The target is a NirD/YgiW/YdeI family stress tolerance protein from Myxococcota.

Target sequence, possibly one domain of the protein: MAKLRGTVRRSDLEGGTWQLETDQGERYQLTGKLDGARDGGKVELDGKVDRSAMSFQMTAPIFKVNKLKALP

Starting nanobody, numbered sequentially rather than by an antibody scheme: QVQLQESGGGLVQPGGSLRLSCAASGRISSASFKSWFRQAPGKEREFVAVARSSGGLTFYADSVQGRFTVSRDDAKNTVYLQMNSLKPEDTAVYYCAILDFRSGGPPSRYWGQGTQVTVSA

Predicted complex (target, then binder):
Amino acid sequence: MAKLRGTVRRSDLEGGTWQLETDQGERYQLTGKLDGARDGGKVELDGKVDRSAMSFQMTAPIFKVNKLKALP
Amino acid sequence: QVQLQESGGGLVQPGGSLRLSCAASGRISSASFKSWFRQAPGKEREFVAVARSSGGLTFYADSVQGRFTVSRDDAKNTVYLQMNSLKPEDTAVYYCAILDFRSGGPPSRYWGQGTQVTVSA
Repeated sequence: MAKLRGTVRRSDLEGGTWQLETDQGERYQLTGKLDGARDGGKVELDGKVDRSAMSFQMTAPIFKVNKLKALP
Repeated sequence: QVQLQESGGGLVQPGGSLRLSCAASGRISSASFKSWFRQAPGKEREFVAVARSSGGLTFYADSVQGRFTVSRDDAKNTVYLQMNSLKPEDTAVYYCAILDFRSGGPPSRYWGQGTQVTVSA
């Protein structure tokens, strides 16, 4: 389990996905329990990196969210 | 543009060790994933290890967990792979790869040319 903090973005590319840009500037594709996410919202996420952090296609790694906490 | 150059490959006996280095020419942000992949003859290129953003977490393929250690030195623009307890199945070309999360726009992707690691009795 890991915690990530940052800003979520809704992307209409790839069929409407959520991404997280962490406070450090990393970007992750998000899956899992995303109830309460809103574009531009600051969040703290509990979850885990799904599989390896990178495919050989060098796409953004996936973070499977177990819990989303909206931040002020 | 950024170019990546691997070094440190070679021929080693089973149980031996090698340390791979990958030097980047050009600017890489601290918000980057620096990683190693490998490709054995007749197989697809596979993920080996990643050192996430400066001071961030590492992650390893199951087949190398406990034997390989990835590290990075951002001041030297370099990522390392320490390979211990090498086995013949580790024989492959090893590639350095960087995913750079520059501010604005899509991430930049860079690959090295690869360095051969051969583990034979």

All structures and effects described here are computed, and come from comparing predicted complexes rather than from measurement.

The first round changes the binder's Arg52 to Ser, Ser54 to Leu and Phe59 to Trp, all in CDR2, and is predicted to stabilize the complex greatly. Phe59 rests only against the target's Arg51, whereas the larger tryptophan spreads over target Tyr28, Val49, Arg51, Met54 and Pro61. The binder's Ser52 only grazes the target, as the arginine did, and its Leu54 finds no lasting partner. A broad ring covering a largely nonpolar patch is the likeliest source of the gain, though no replacement is tested alone. All three carry forward, and this design becomes the parent, the running best on which the next round builds.

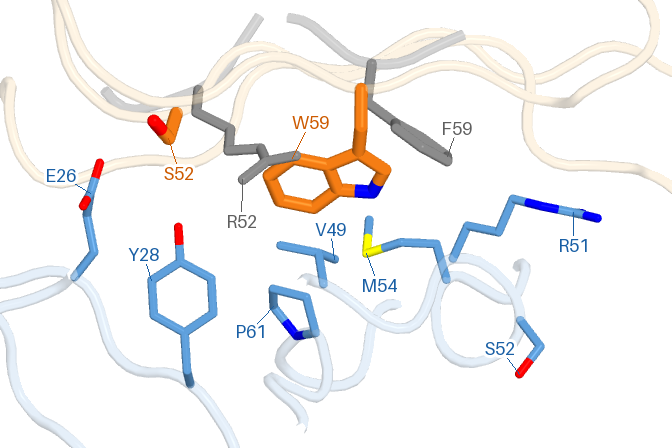
Phe59 to Trp and Arg52 to Ser near target Tyr28, Val49, Arg51, Met54 and Pro61, with old side chains gray, new ones orange and target residues blue. Only one of the repeated predictions is pictured each time, with dashes for its possible hydrogen bonds; the description keeps to bonds found in a majority of the models.

Next, the binder's Ser53 in CDR2 goes to Ala and Arg109 in CDR3 to Asp. The pair comes out behind in the prediction. Alanine keeps the backbone hydrogen bond to target Glu26, but loses the one made by the serine hydroxyl, along with contact with target Gln24. Aspartate still touches target Met58 but cannot donate arginine's hydrogen bonds to the backbone of Gln57 and Met58. Either loss could matter, and the parent stays.

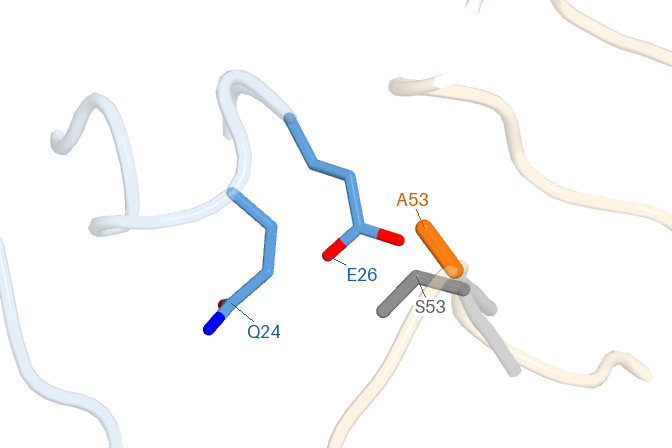
Ser53 to Ala beside target Gln24 and Glu26.

Round three combines Phe33 to Ile in CDR1, Trp59 to Val and Pro106 to Trp in CDR3. By the model, this nanobody is far less likely to bind, and it cannot be placed reliably on the target. In the parent, Phe33 lies against target Glu26, Tyr28 and Pro61, while Pro106 just brushes target Arg27. Shrinking both aromatic residues that meet Tyr28 plausibly removes too much contact, although the added bulk in CDR3 may also contribute.

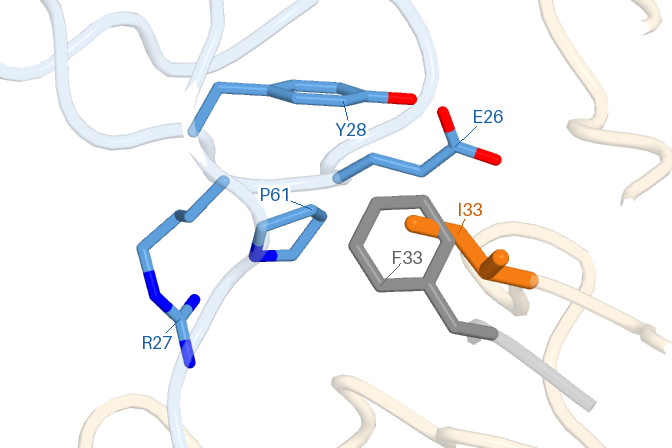
Phe33 to Ile among target Glu26, Arg27, Tyr28 and Pro61.

Changing the binder's Trp59 to Phe and its CDR3 residue Phe101 to Asn is predicted to be very harmful. Of the patch that tryptophan covers, phenylalanine retains only target Val49. Phe101 lies along target Glu26 and Arg27, and asparagine trades that contact for a hydrogen bond to the Arg27 backbone. The bond apparently cannot make up for the ring surface lost at the two positions.

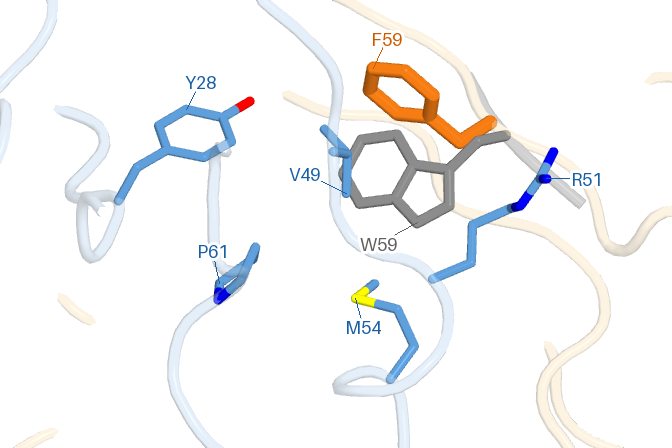
Trp59 to Phe with target Tyr28, Val49, Arg51, Met54 and Pro61.

In round five, Ser52 to His and Trp59 to Val are together predicted to destabilize the complex. Histidine reaches the target's Tyr28 and hydrogen bonds to it, and the backbone of binder Tyr60 gains a bond to target Arg51. Valine, however, holds only target Val49 and Arg51, giving up Tyr28, Met54 and Pro61. The smaller footprint probably outweighs the new bonds, so Trp59 stays.

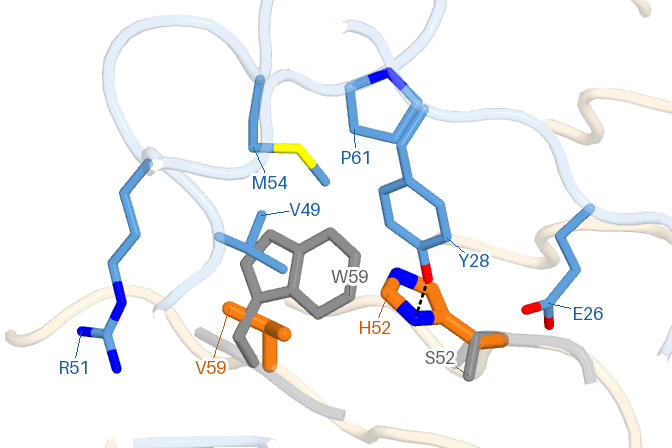
Trp59 to Val and Ser52 to His near target Glu26, Tyr28, Val49 and Arg51.

The binder's Ala31 in CDR1 and Pro107 in CDR3 each go to Tyr. This variant falls far behind in the prediction and has no dependable binding geometry. Ala31 sits against target Gly25, where a large ring may not fit. Pro107 makes only glancing contact with target Arg27, but its rigidity could help shape the loop.

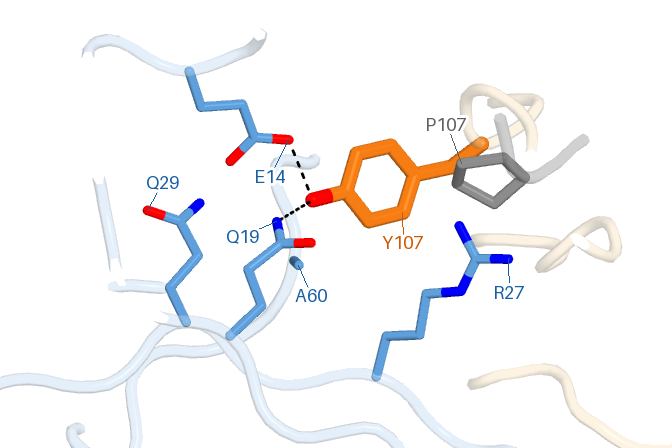
Pro107 to Tyr with target Glu14, Gln19, Arg27, Gln29 and Ala60.

Round seven replaces Phe33 with Asn and Gly105, in CDR3, with Tyr. The predicted harm is large, and the model settles on no trustworthy complex. A small amide is a poor substitute for the ring that meets target Tyr28 and Pro61. Gly105 hydrogen bonds through its backbone to target Arg27, and a tyrosine might disturb that arrangement.

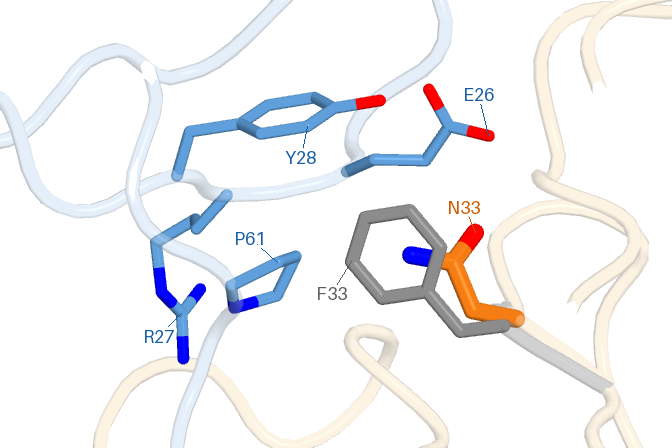
Phe33 to Asn, with the variant laid onto the parent's pose, among target Glu26, Arg27, Tyr28 and Pro61.

Ser35 to Tyr in CDR1, paired with Arg102 to Tyr in CDR3, is predicted to be helpful. The serine hardly reaches target Met58, while tyrosine sets its ring against it, a pairing that suits methionine's flexible, nonpolar side chain. Neither residue at binder position 102 has a steady partner. Elsewhere, binder Leu54 meets target Gln24 and the Tyr60 backbone bonds to target Arg51, while binder Phe37 leaves Met54 and Trp59 leaves Pro61. The contacts point to Tyr35, without excluding a role for Tyr102. Both enter the new parent.

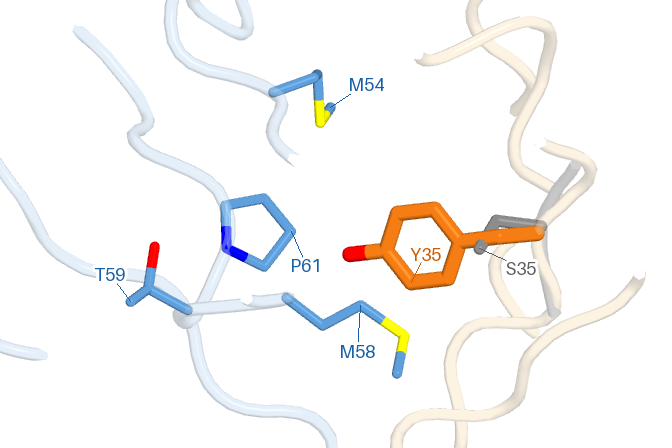
Ser35 to Tyr near target Met54, Met58, Thr59 and Pro61.

Round nine makes two CDR2 replacements, Ser53 to Ala and Leu57 to Phe. The result is much less likely to bind, by the model. Alanine again loses the hydroxyl's bond to target Glu26 and keeps just the backbone bond. Leu57 skims target Ala2 and Leu4, and phenylalanine presses more fully on Ala2. Neither that contact nor new backbone bonds from binder Leu54 to Glu26 and Tyr102 to Arg27 rescue the design.

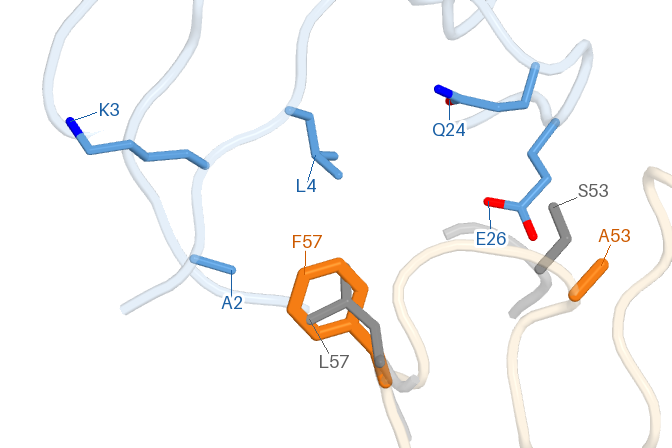
Ser53 to Ala and Leu57 to Phe with target Ala2, Leu4, Gln24 and Glu26.

Leu57 to Phe is then paired with Ser108 to Gln in CDR3, and the prediction puts this design behind the parent. Phenylalanine again meets target Ala2, and binder position 108 stays clear of the target, so the contacts do not explain the loss. The milder drop than in round nine suggests that Ser53 is worth keeping, although Gln108 clouds the comparison.

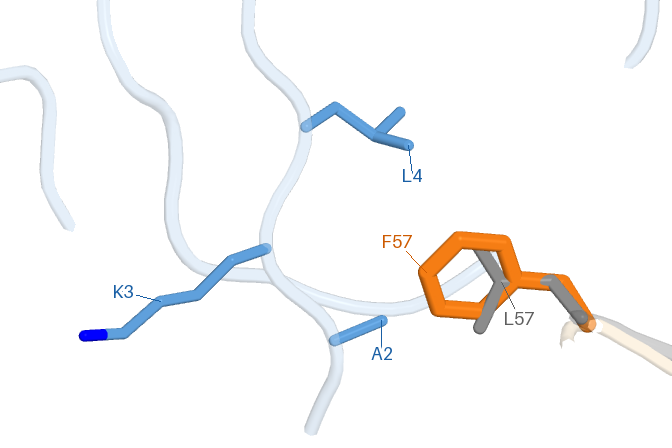
Leu57 to Phe beside target Ala2, Lys3 and Leu4.

Round eleven changes Leu57 to Ala and, in CDR3, Gly104 to Tyr and Arg109 to Trp. These are predicted to destabilize the complex severely, leaving its geometry uncertain. Leu57 and Gly104 make little or no contact in the parent, but Arg109 holds the backbone of target Gln57 and Met58. Tryptophan is unlikely to reproduce those hydrogen bonds, and losing a glycine may also restrict the loop.

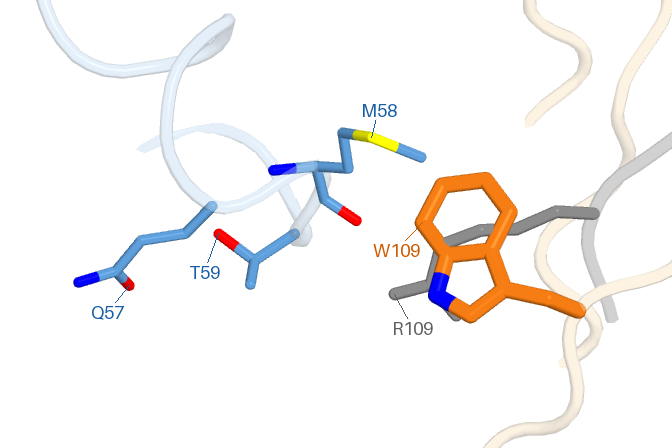
Arg109 to Trp near target Gln57, Met58 and Thr59.

A single replacement follows, Gly55 to Ala in the binder's CDR2, and it comes out ahead in the prediction. Neither residue makes lasting contact with the target, so the interface offers no direct explanation. Alanine allows fewer backbone conformations than glycine and may steady the loop that carries Ser53. Ala55 joins the parent.

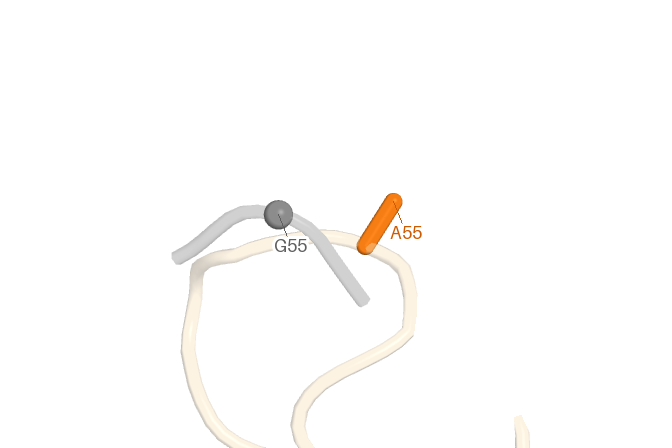
Gly55 to Ala, with no target residue close enough to be drawn.

With Phe33 to Arg and Pro106 to Ile, the nanobody is far less likely to bind, by the model, and has no reliable placement. Arginine might seem a match for target Glu26, but it puts a flexible, charged chain where a ring also meets Tyr28 and Pro61. Removing the proline near target Arg27 could separately alter the shape of CDR3.

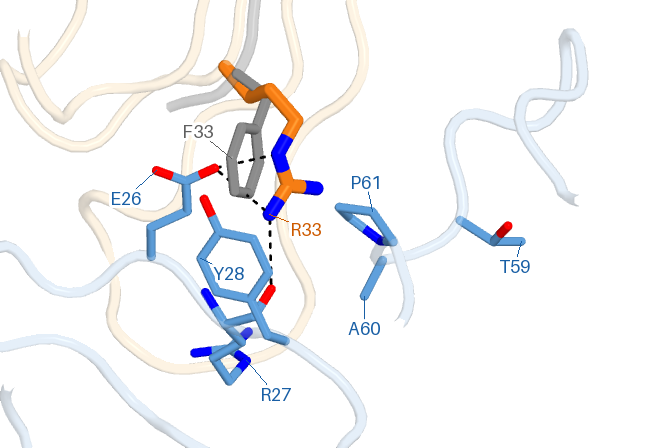
Phe33 to Arg among target Glu26, Arg27, Tyr28 and Pro61.

Round fourteen takes Tyr35 to Thr and Gly105 to Arg, which is predicted to be strongly harmful. Threonine only brushes target Met54 and Met58. Binder Trp59 regains target Pro61, but the Leu54 contact with Gln24 and the Tyr60 bond to Arg51 disappear, reversing much of round eight. Arg105 keeps the backbone bond to target Arg27, though it brings a like charge nearby. The pattern supports a ring at binder position 35 without isolating its effect.

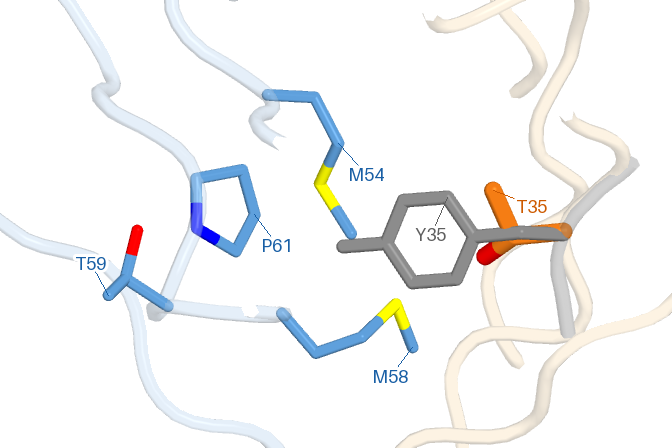
Tyr35 to Thr near target Met54, Met58, Thr59 and Pro61.

Two CDR3 replacements, Phe101 to Leu and Gly104 to His, land far behind the parent in the prediction, with no credible arrangement of the two proteins. Leucine is nonpolar but lacks the flat face that Phe101 lays along target Glu26 and Arg27. Histidine adds bulk where the glycine just grazes Arg27. Either could unsettle this part of the loop.

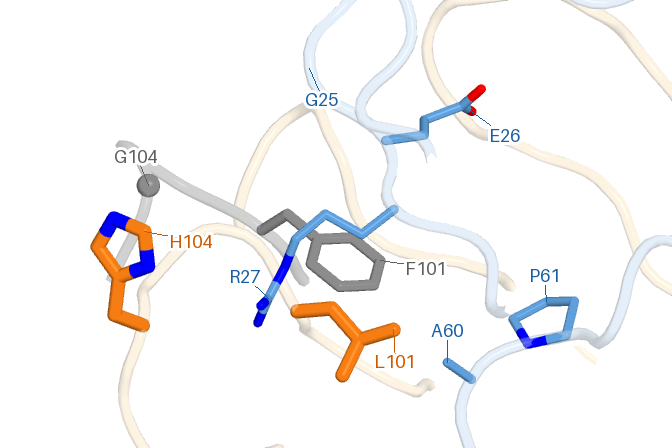
Phe101 to Leu and Gly104 to His near target Gly25, Glu26 and Arg27.

Round sixteen changes Ala97 to Ser, Leu99 to Ala and Arg109 to Val, all in CDR3. A large destabilization is predicted, and the model cannot position the binder with confidence. All three original residues touch target Met58. The replacements make its surroundings more polar at one position and emptier at the others, and remove the arginine that bonds to its backbone, which probably dismantles much of its pocket.

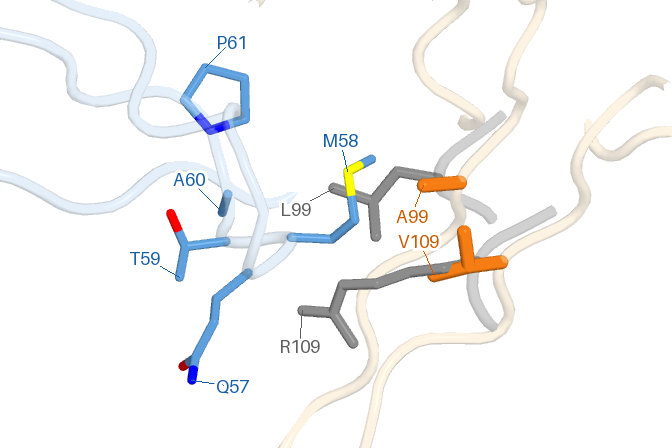
Arg109 to Val and Leu99 to Ala around target Gln57, Met58 and Thr59.

Phe33 to Tyr comes with Tyr110 to Trp in CDR3. The pair is predicted to be very harmful and yields no dependable complex. Both keep an aromatic ring, but the site by target Glu26, Tyr28 and Pro61 may have no room for a hydroxyl, or the larger tryptophan may crowd the area where Tyr110 skims target Met58.

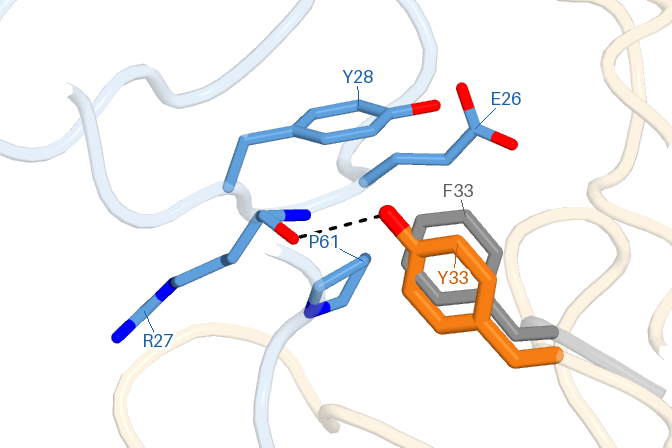
Phe33 to Tyr among target Glu26, Arg27, Tyr28 and Pro61.

Round eighteen changes only Phe101 to Asp, and the design comes out far behind in the prediction. Aspartate forms a salt bridge with target Arg27, but gives up the contact with Glu26 and places a negative charge near that acidic residue. Binder Gly105 also loses its backbone bond to Arg27, while binder Leu54 gains contact with Glu26. Here a broad ring appears to be worth more than a complementary charge.

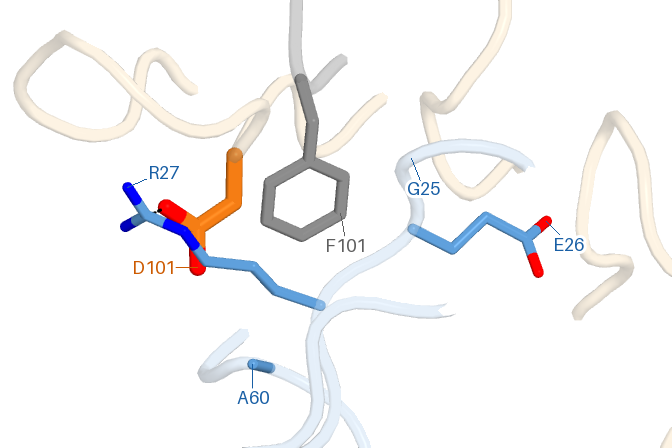
Phe101 to Asp near target Gly25, Glu26, Arg27 and Ala60.

The best design overall is the parent from round twelve, carrying Ser35 to Tyr, Arg52 to Ser, Ser54 to Leu, Gly55 to Ala, Phe59 to Trp and Arg102 to Tyr. It is far more likely to bind than the starting nanobody, by the model, and its interface is predicted with confidence.

Final sequence: QVQLQESGGGLVQPGGSLRLSCAASGRISSASFKYWFRQAPGKEREFVAVASSLAGLTWYADSVQGRFTVSRDDAKNTVYLQMNSLKPEDTAVYYCAILDFYSGGPPSRYWGQGTQVTVSA

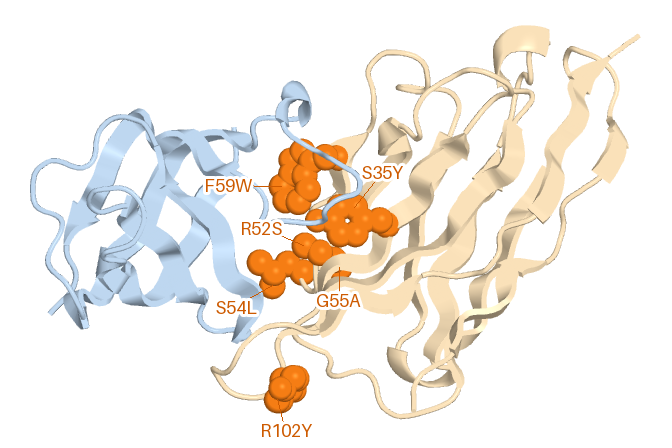
The whole final complex, with the target pale blue, the binder pale orange and side chains that differ from the start as orange spheres.

The predictions favor a binder that encloses the target's Met58, using Tyr35, Phe37, Ala97, Leu99 and Trp111, with Arg109 hydrogen bonding to the backbone of target Gln57 and Met58. Framework residues extend this grip, with Phe37, Arg45 and Trp111 against target Phe56 and Phe47 against target Met54.

Along the target strand from Gly25 to Tyr28, they favor a small residue at binder position 31, phenylalanines at 33 and 101, a serine hydroxyl at 53 for Glu26, and glycine at 105 with its backbone bond to Arg27. Binder position 59 does best with tryptophan, spanning target Tyr28, Val49 and Arg51, and that arginine is also held by the binder's Tyr60 backbone and a salt bridge from Asp62. Alanine is favored over glycine at binder position 55, despite making no steady contact.

The predictions argue against trading interface rings for small or charged side chains, even when a new hydrogen bond or salt bridge results. They also disfavor designs that replace Phe33 or Arg109, or put larger residues into the glycine and proline stretch at binder positions 104 to 107, though those changes always come with others. The firmest single-position evidence is for Ala55 and against Asp101.